Designing a minibinder against a Jannaschia response regulator

A phenylalanine sits in the middle of a helical patch on the target, a response regulator from uncultured Jannaschia sp., with leucines and an arginine nearby. A helical minibinder of 78 residues is modelled against this patch. All structures here are computed, and every effect on binding is a model's judgment of the predicted interface, not a measurement.

The target sequence, possibly one domain of the protein: MVSLRPLEGKRVLLAEDETLVALFLARFLGKQGAEVLTIASLEQGRKLDVDTFDHAVLDVCLDDGEVYPLARRLEQAGVPIVFHTGYGDTLRELRTFADAVILTKPAHGAAILAAIQSQAVDVLDVAEAGSS

The starting binder: MSEEEREEAREIIKELLPEVVKKLRREGKLSNEELRERALRIFIRGLRWYFGPGFGEESEREVREIFKEVFDEFMAAQ

Each mutant is made from the best design so far, called the working design, and compared with it. Substitutions are always in the binder.

Problem: The binder's Ile12, on helix 1, rests against the target's Phe24 and Arg27. What does I12V do?

Solution: It is computed to be favorable, and the mutant becomes the working design. Val12 keeps the contact with Phe24, though not with Arg27 in this model. Valine is still branched and hydrophobic but one carbon smaller, so it may fit more easily beside the ring.

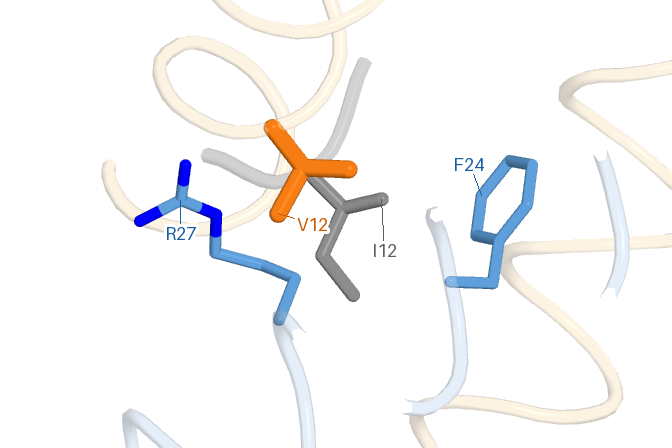
I12V beside the target's Phe24 and Arg27, with the old side chain gray, the new one orange and target residues blue. Throughout, dashed lines are the polar contacts of just the one model drawn; the text follows the consensus of the predictions, so the two can differ.

Problem: The binder's Ser2, in a loop at the start of the chain, has no lasting contact with the target. How does S2P fare?

Solution: Computed binding is about the same, and serine stays. Pro2 makes no lasting contact either, which probably explains the indifference.

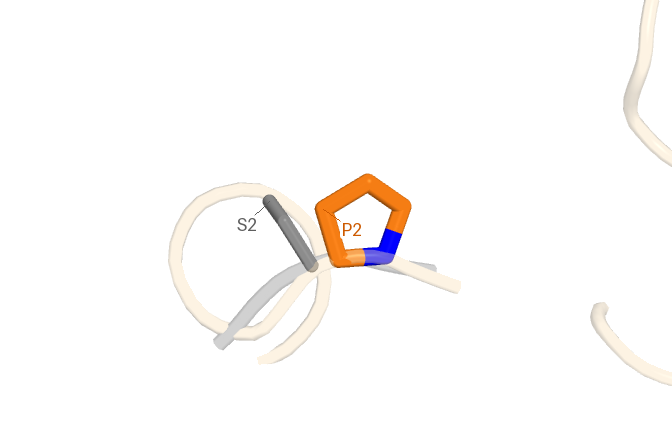
S2P, with no target residue near enough to draw.

Problem: The binder's loop residue Lys29 has no steady target contact. Its Trp49, on helix 2, spreads over the target's Phe24, Leu25, Phe28, Ala107, His108, Gly109 and Ile112, and hydrogen bonds to the Ala107 backbone. What comes of K29P/W49L?

Solution: The pair is predicted to stabilize the complex, and both substitutions are carried forward. Leu49 nestles against the target's Val21 and Leu25, and its backbone hydrogen bonds to that of Gly109. The binder's Glu19 also meets the target's Leu23, while Pro29 has no steady contact. A compact side chain may let helix 2 seat better, but proline could also help by stiffening its loop, so the credit cannot be assigned.

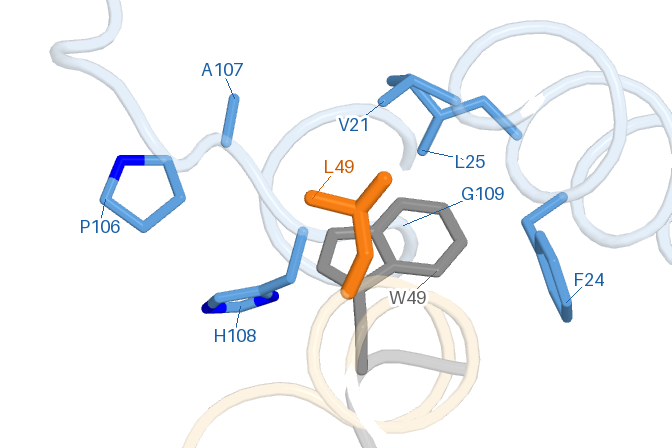
W49L among the target's Val21, Phe24, Leu25 and the stretch from Pro106 to Gly109.

Problem: The binder's Leu49 touches the target's Val21 and Leu25, and its neighbor Tyr50 lies against Arg27 and Phe28. What is the effect of L49Y/Y50V?

Solution: The mutant scores far below the working design and is dropped. Tyr49 keeps Val21 and the backbone bond to Gly109, but exchanges Leu25 for the target's His84, Pro106 and Ala107. Val50 only grazes Phe24, apparently too short to replace the ring against Arg27 and Phe28. Either substitution could contribute to the loss.

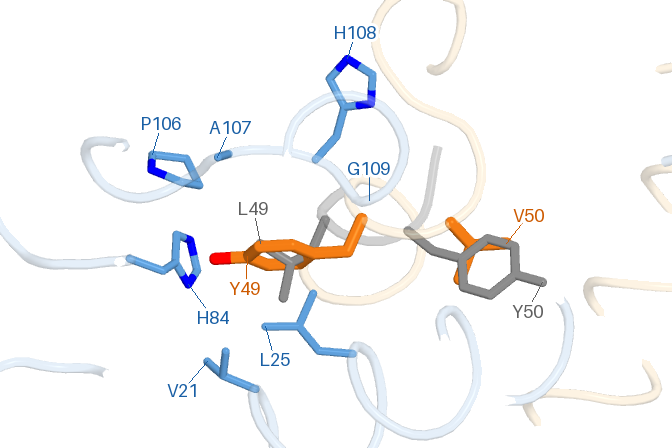
L49Y/Y50V, with the target's Val21, Leu25, His84 and Pro106 to Gly109.

Problem: What about L49Y alone, replacing the leucine that meets the target's Val21 and Leu25?

Solution: Computed binding goes down, and leucine is retained. Tyr49 keeps those contacts and the Gly109 bond and adds Pro106 and Ala107, while the binder's Tyr50 gains a hydrogen bond to the target's Arg27. The added contacts do not explain the decline, though the larger, more polar ring may fit awkwardly. The milder loss here suggests that Y50V did harm of its own in the previous mutant.

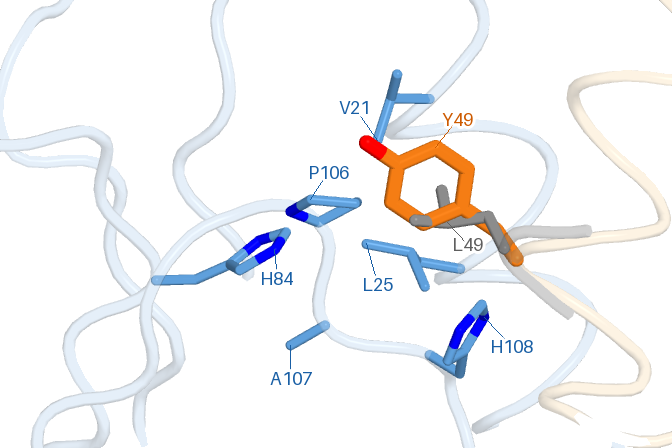
L49Y near the target's Val21, Leu25, His84, Pro106, Ala107 and His108.

Problem: How does L49S compare with the binder's Leu49, which touches the target's Val21 and Leu25 and bonds through its backbone to Gly109?

Solution: It is computed to be strongly unfavorable and is not kept. Ser49 merely brushes the target's Ala107, His108 and Gly109, losing the hydrophobic contacts and the backbone bond. A small polar side chain probably leaves this spot unfilled.

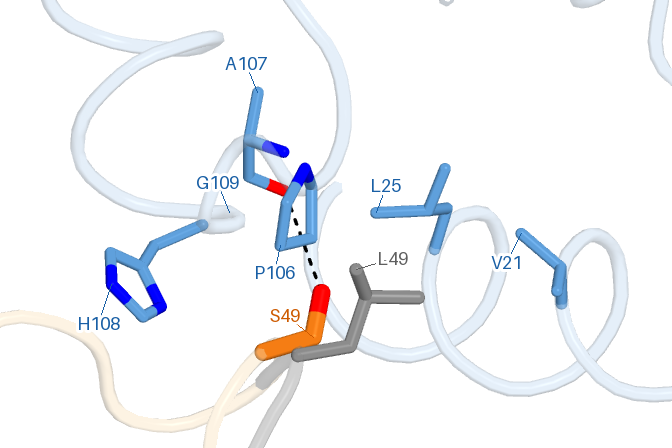
L49S with the target's Val21, Leu25 and Pro106 to Gly109.

Problem: The binder's Val20, on helix 1, lightly touches the target's Leu20 and Leu23. What happens with V20L?

Solution: Computed binding goes down sharply, so valine stays. The new leucine finds no steady target contact, and the binder's Lys23 loses its contact with the target's Leu20. The longer side chain may disturb how this end of the helix sits.

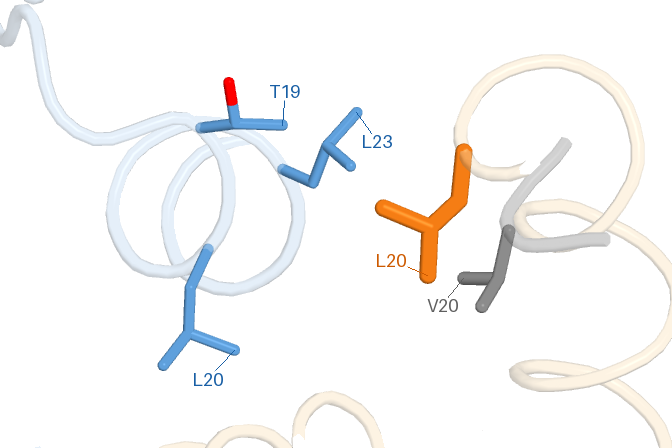
V20L opposite the target's Thr19, Leu20 and Leu23.

Problem: The binder's Leu16, on helix 1, lies against the target's Leu23, Phe24 and Arg27, and its loop residue Pro53 touches His108. Where does L16I/P53A land?

Solution: It scores about level with the working design, which stands. Ile16 keeps Leu23 and Phe24 but not Arg27, Ala53 hardly reaches His108, and the binder's Tyr50 gains a hydrogen bond to Arg27. Isoleucine probably preserves the hydrophobic contact that matters, although opposing effects could be cancelling.

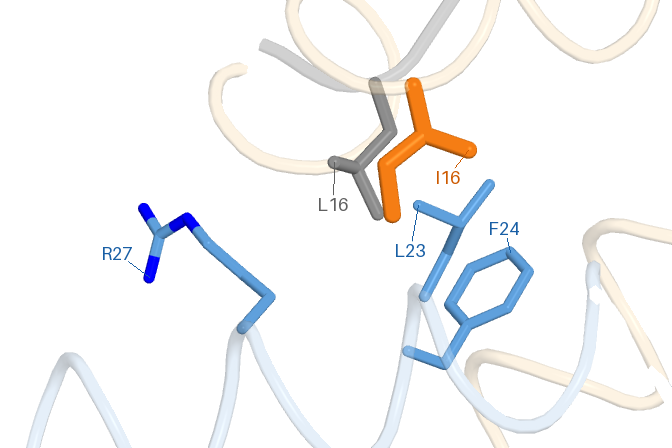
L16I facing the target's Leu23, Phe24 and Arg27.

Problem: The binder's Glu15 lies along the target's Arg27 and forms a salt bridge with it, while Leu16 touches Leu23, Phe24 and Arg27. What does E15K/L16F bring?

Solution: The pair is predicted to destabilize the complex and is set aside. Lys15 puts a positive charge next to Arg27, which gains a salt bridge with the binder's Glu8. Phe16 keeps the leucine's partners, but the binder's Glu19 loses the target's Leu23. Charge repulsion is a plausible cause, and the ring's bulk may share the blame.

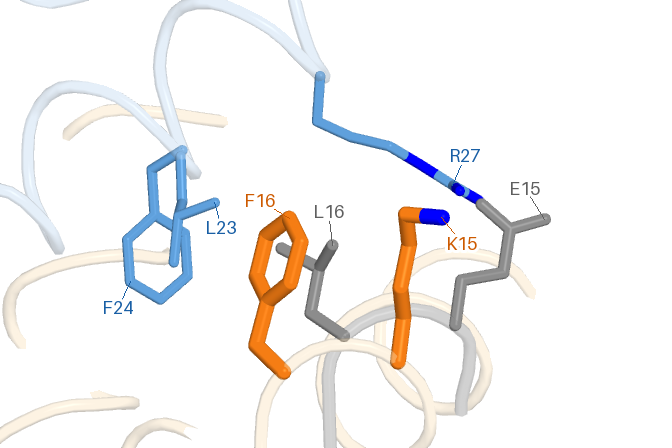
E15K/L16F beside the target's Leu23, Phe24 and Arg27.

Problem: The binder's Glu8, on helix 1, touches and forms a salt bridge with the target's Lys31, and Leu49 sits against Val21 and Leu25. How does E8Q/L49R turn out?

Solution: It scores far below the working design and is discarded. The model cannot place this binder reliably, so no new contacts can be described. Glutamine removes the charge that paired with Lys31, and arginine brings a charge to a hydrophobic spot. Either might be responsible.

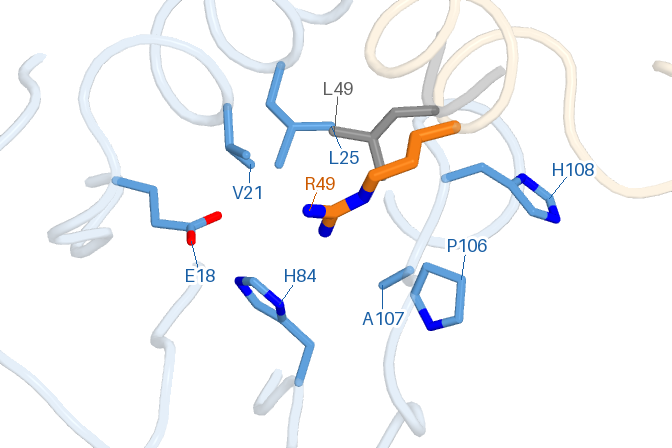
L49R overlaid on the earlier design's pose, near the target's Glu18, Val21, Leu25, His84 and Pro106 to His108.

Problem: What does L16N do in place of the leucine that covers the target's Leu23, Phe24 and Arg27?

Solution: It is predicted to destabilize the complex greatly, and Leu16 remains. Asn16 only skims Leu23 and Arg27 and loses Phe24, and the binder's Glu19 also comes away from Leu23. Asparagine is near leucine in size, so its polarity is the likely trouble.

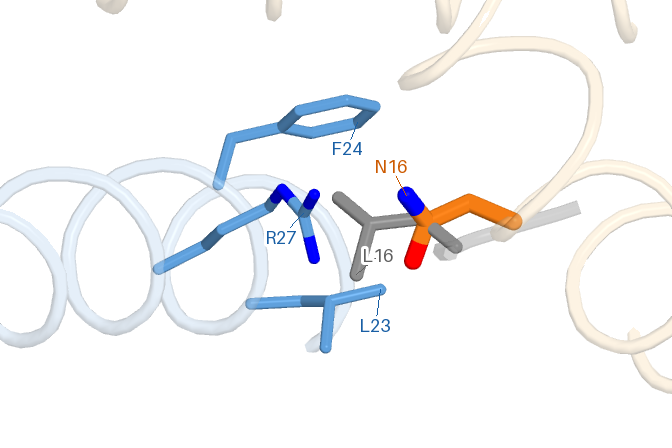
L16N with the target's Leu23, Phe24 and Arg27.

Problem: The binder's Glu8 pairs with the target's Lys31, and its Gly46, on helix 2, just brushes Phe24. What follows from E8Q/G46S?

Solution: Computed binding goes down steeply, and neither substitution is kept. The predicted pose is too uncertain to read contacts from. There may be no room for a side chain at position 46, but E8Q appears in both mutants with uncertain poses and could matter too.

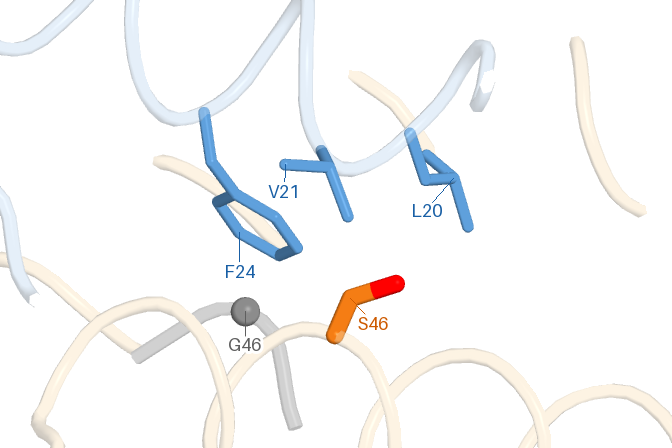
G46S near the target's Leu20, Val21 and Phe24.

Problem: The binder's Phe43, on helix 2, touches the target's Phe24. What is the result of F43G?

Solution: It is computed to be roughly neutral, and phenylalanine stays. Gly43 makes only faint contact with Phe24. The binder's Leu24 picks up the target's Leu20, while Leu49 loses Val21. Either the ring contributes little or a small rearrangement makes up for it.

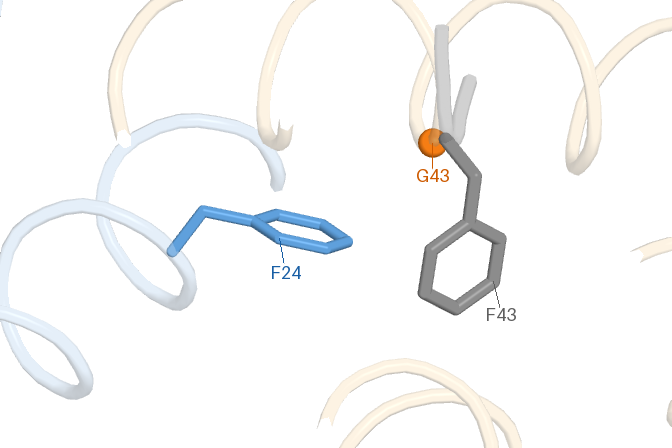
F43G next to the target's Phe24.

Problem: The binder's Glu15 both lies against the target's Arg27 and pairs with its charge. How does E15D fare?

Solution: Computed binding goes up, and Asp15 joins the working design. It keeps the salt bridge without lying along the arginine. The shorter, less flexible side chain may hold its charge in place at lower cost, although the contacts alone do not show why it is favored.

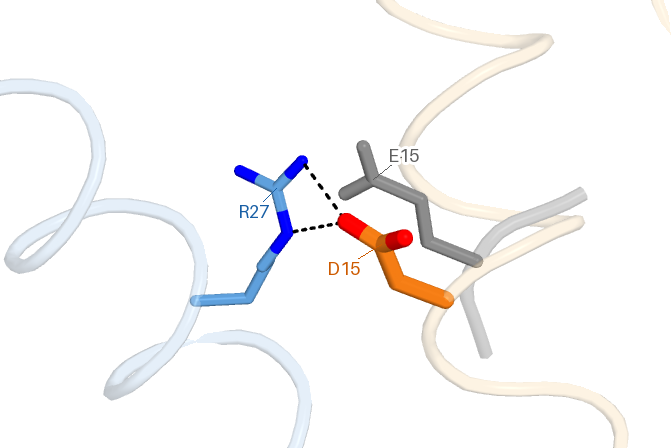
E15D beside the target's Arg27.

Problem: The binder's Phe43 meets the target's Phe24, whereas Asp72, on helix 3, has no lasting target contact. What does F43M/D72A change?

Solution: Computed binding hardly moves, and the working design stands. Met43 still touches Phe24, the binder's Ile42 loses its contact with that ring, and Ala72 has no steady partner. Methionine seems an adequate hydrophobic substitute.

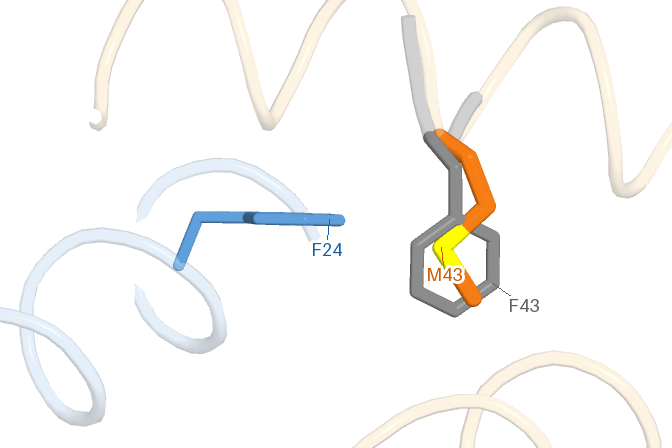
F43M, from the double mutant, with the target's Phe24.

Problem: And F43M by itself, at the same position against the target's Phe24?

Solution: It too scores about even with the working design and is not adopted. Again Met43 touches Phe24 and the binder's Ile42 lets go of it. The match suggests that D72A does little and, with the glycine result, that position 43 is permissive.

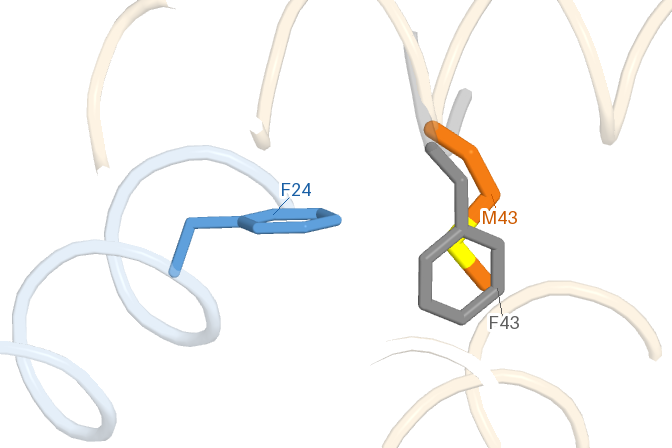
F43M alone, facing the target's Phe24.

Problem: The binder's Glu11, on helix 1, grazes the target's Arg27, and Tyr50 rests on Arg27 and Phe28. What comes of E11G/Y50L?

Solution: The pair is computed to be very unfavorable and is dropped. Leu50 touches Phe24 and Phe28 but not Arg27. That arginine gains a hydrogen bond to the Gly11 backbone, a salt bridge with the binder's Glu8 and contact with Asp15. The binder's Leu47 loses Phe24, and Leu49 shifts from Val21 to Leu25. Losing the tyrosine ring may unsettle the interface, and glycine may weaken helix 1, but the effects cannot be separated.

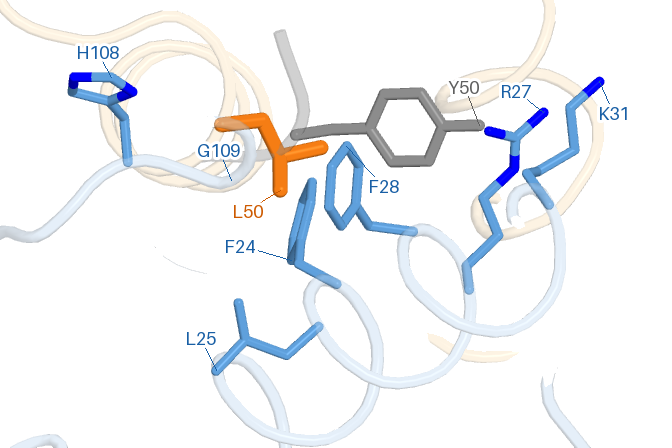
Y50L among the target's Phe24, Leu25, Arg27, Phe28, Lys31, His108 and Gly109.

Problem: The binder's Leu16 contacts the target's Leu23, Phe24 and Arg27. What is the effect of L16D?

Solution: The mutant scores far below the working design, so leucine stays. Asp16 forms a salt bridge with Arg27 but gives up Leu23 and Phe24. As with asparagine, a polar group seems unable to replace the hydrophobic contact, even with a charged partner available.

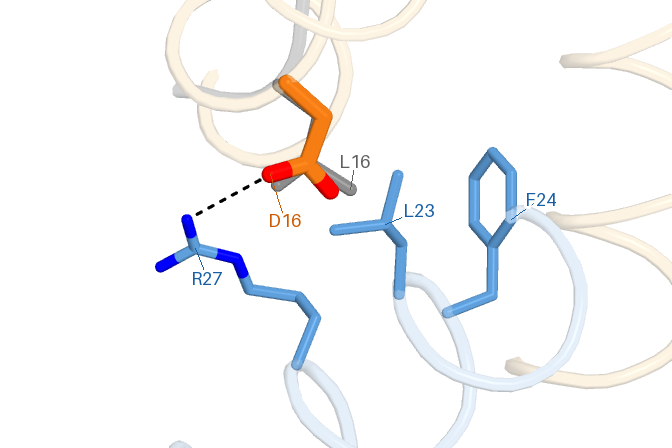
L16D against the target's Leu23, Phe24 and Arg27.

The best design carries I12V/E15D/K29P/W49L. It scores far above the starting binder, and its interface is predicted with confidence.

Its sequence: MSEEEREEAREVIKDLLPEVVKKLRREGPLSNEELRERALRIFIRGLRLYFGPGFGEESEREVREIFKEVFDEFMAAQ

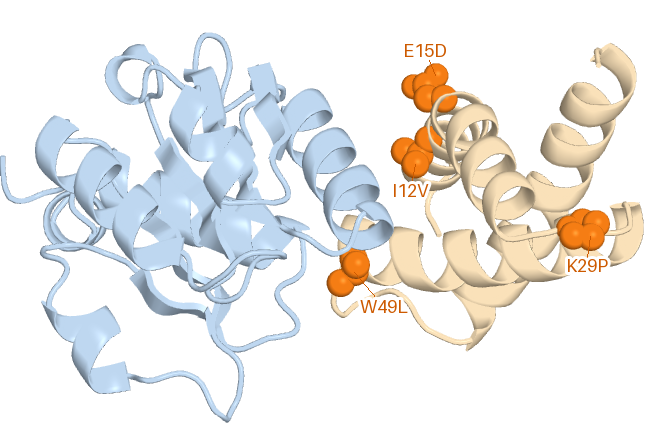
The final complex, with the target pale blue, the binder pale orange and side chains that differ from the start as orange spheres.

What does this target want from a binder? The predictions favor a hydrophobic surround for the target's Phe24, supplied by the binder's Val12, Leu16, Ile42, Phe43 and Leu47. Position 16 appears to need an aliphatic side chain, valine is preferred to isoleucine at 12, and position 43 tolerates much. At 49, leucine does better than tyrosine or serine, touching the target's Val21 while its backbone bonds to Gly109.

Around that center, the predictions favor a short acid at binder position 15 for the target's Arg27, and probably tyrosine at 50 against Arg27 and Phe28. In the final model, the binder's Arg45 also pairs with the target's Glu18, its Lys23 meets Leu20, and its Pro53 meets His108.

The predictions argue against polar residues at binder position 16, serine or tyrosine at 49, and leucine at 20. Lysine at 15, arginine at 49, serine at 46, glycine at 11 and loss of Glu8 or Tyr50 also warrant caution, though each is seen only alongside another substitution.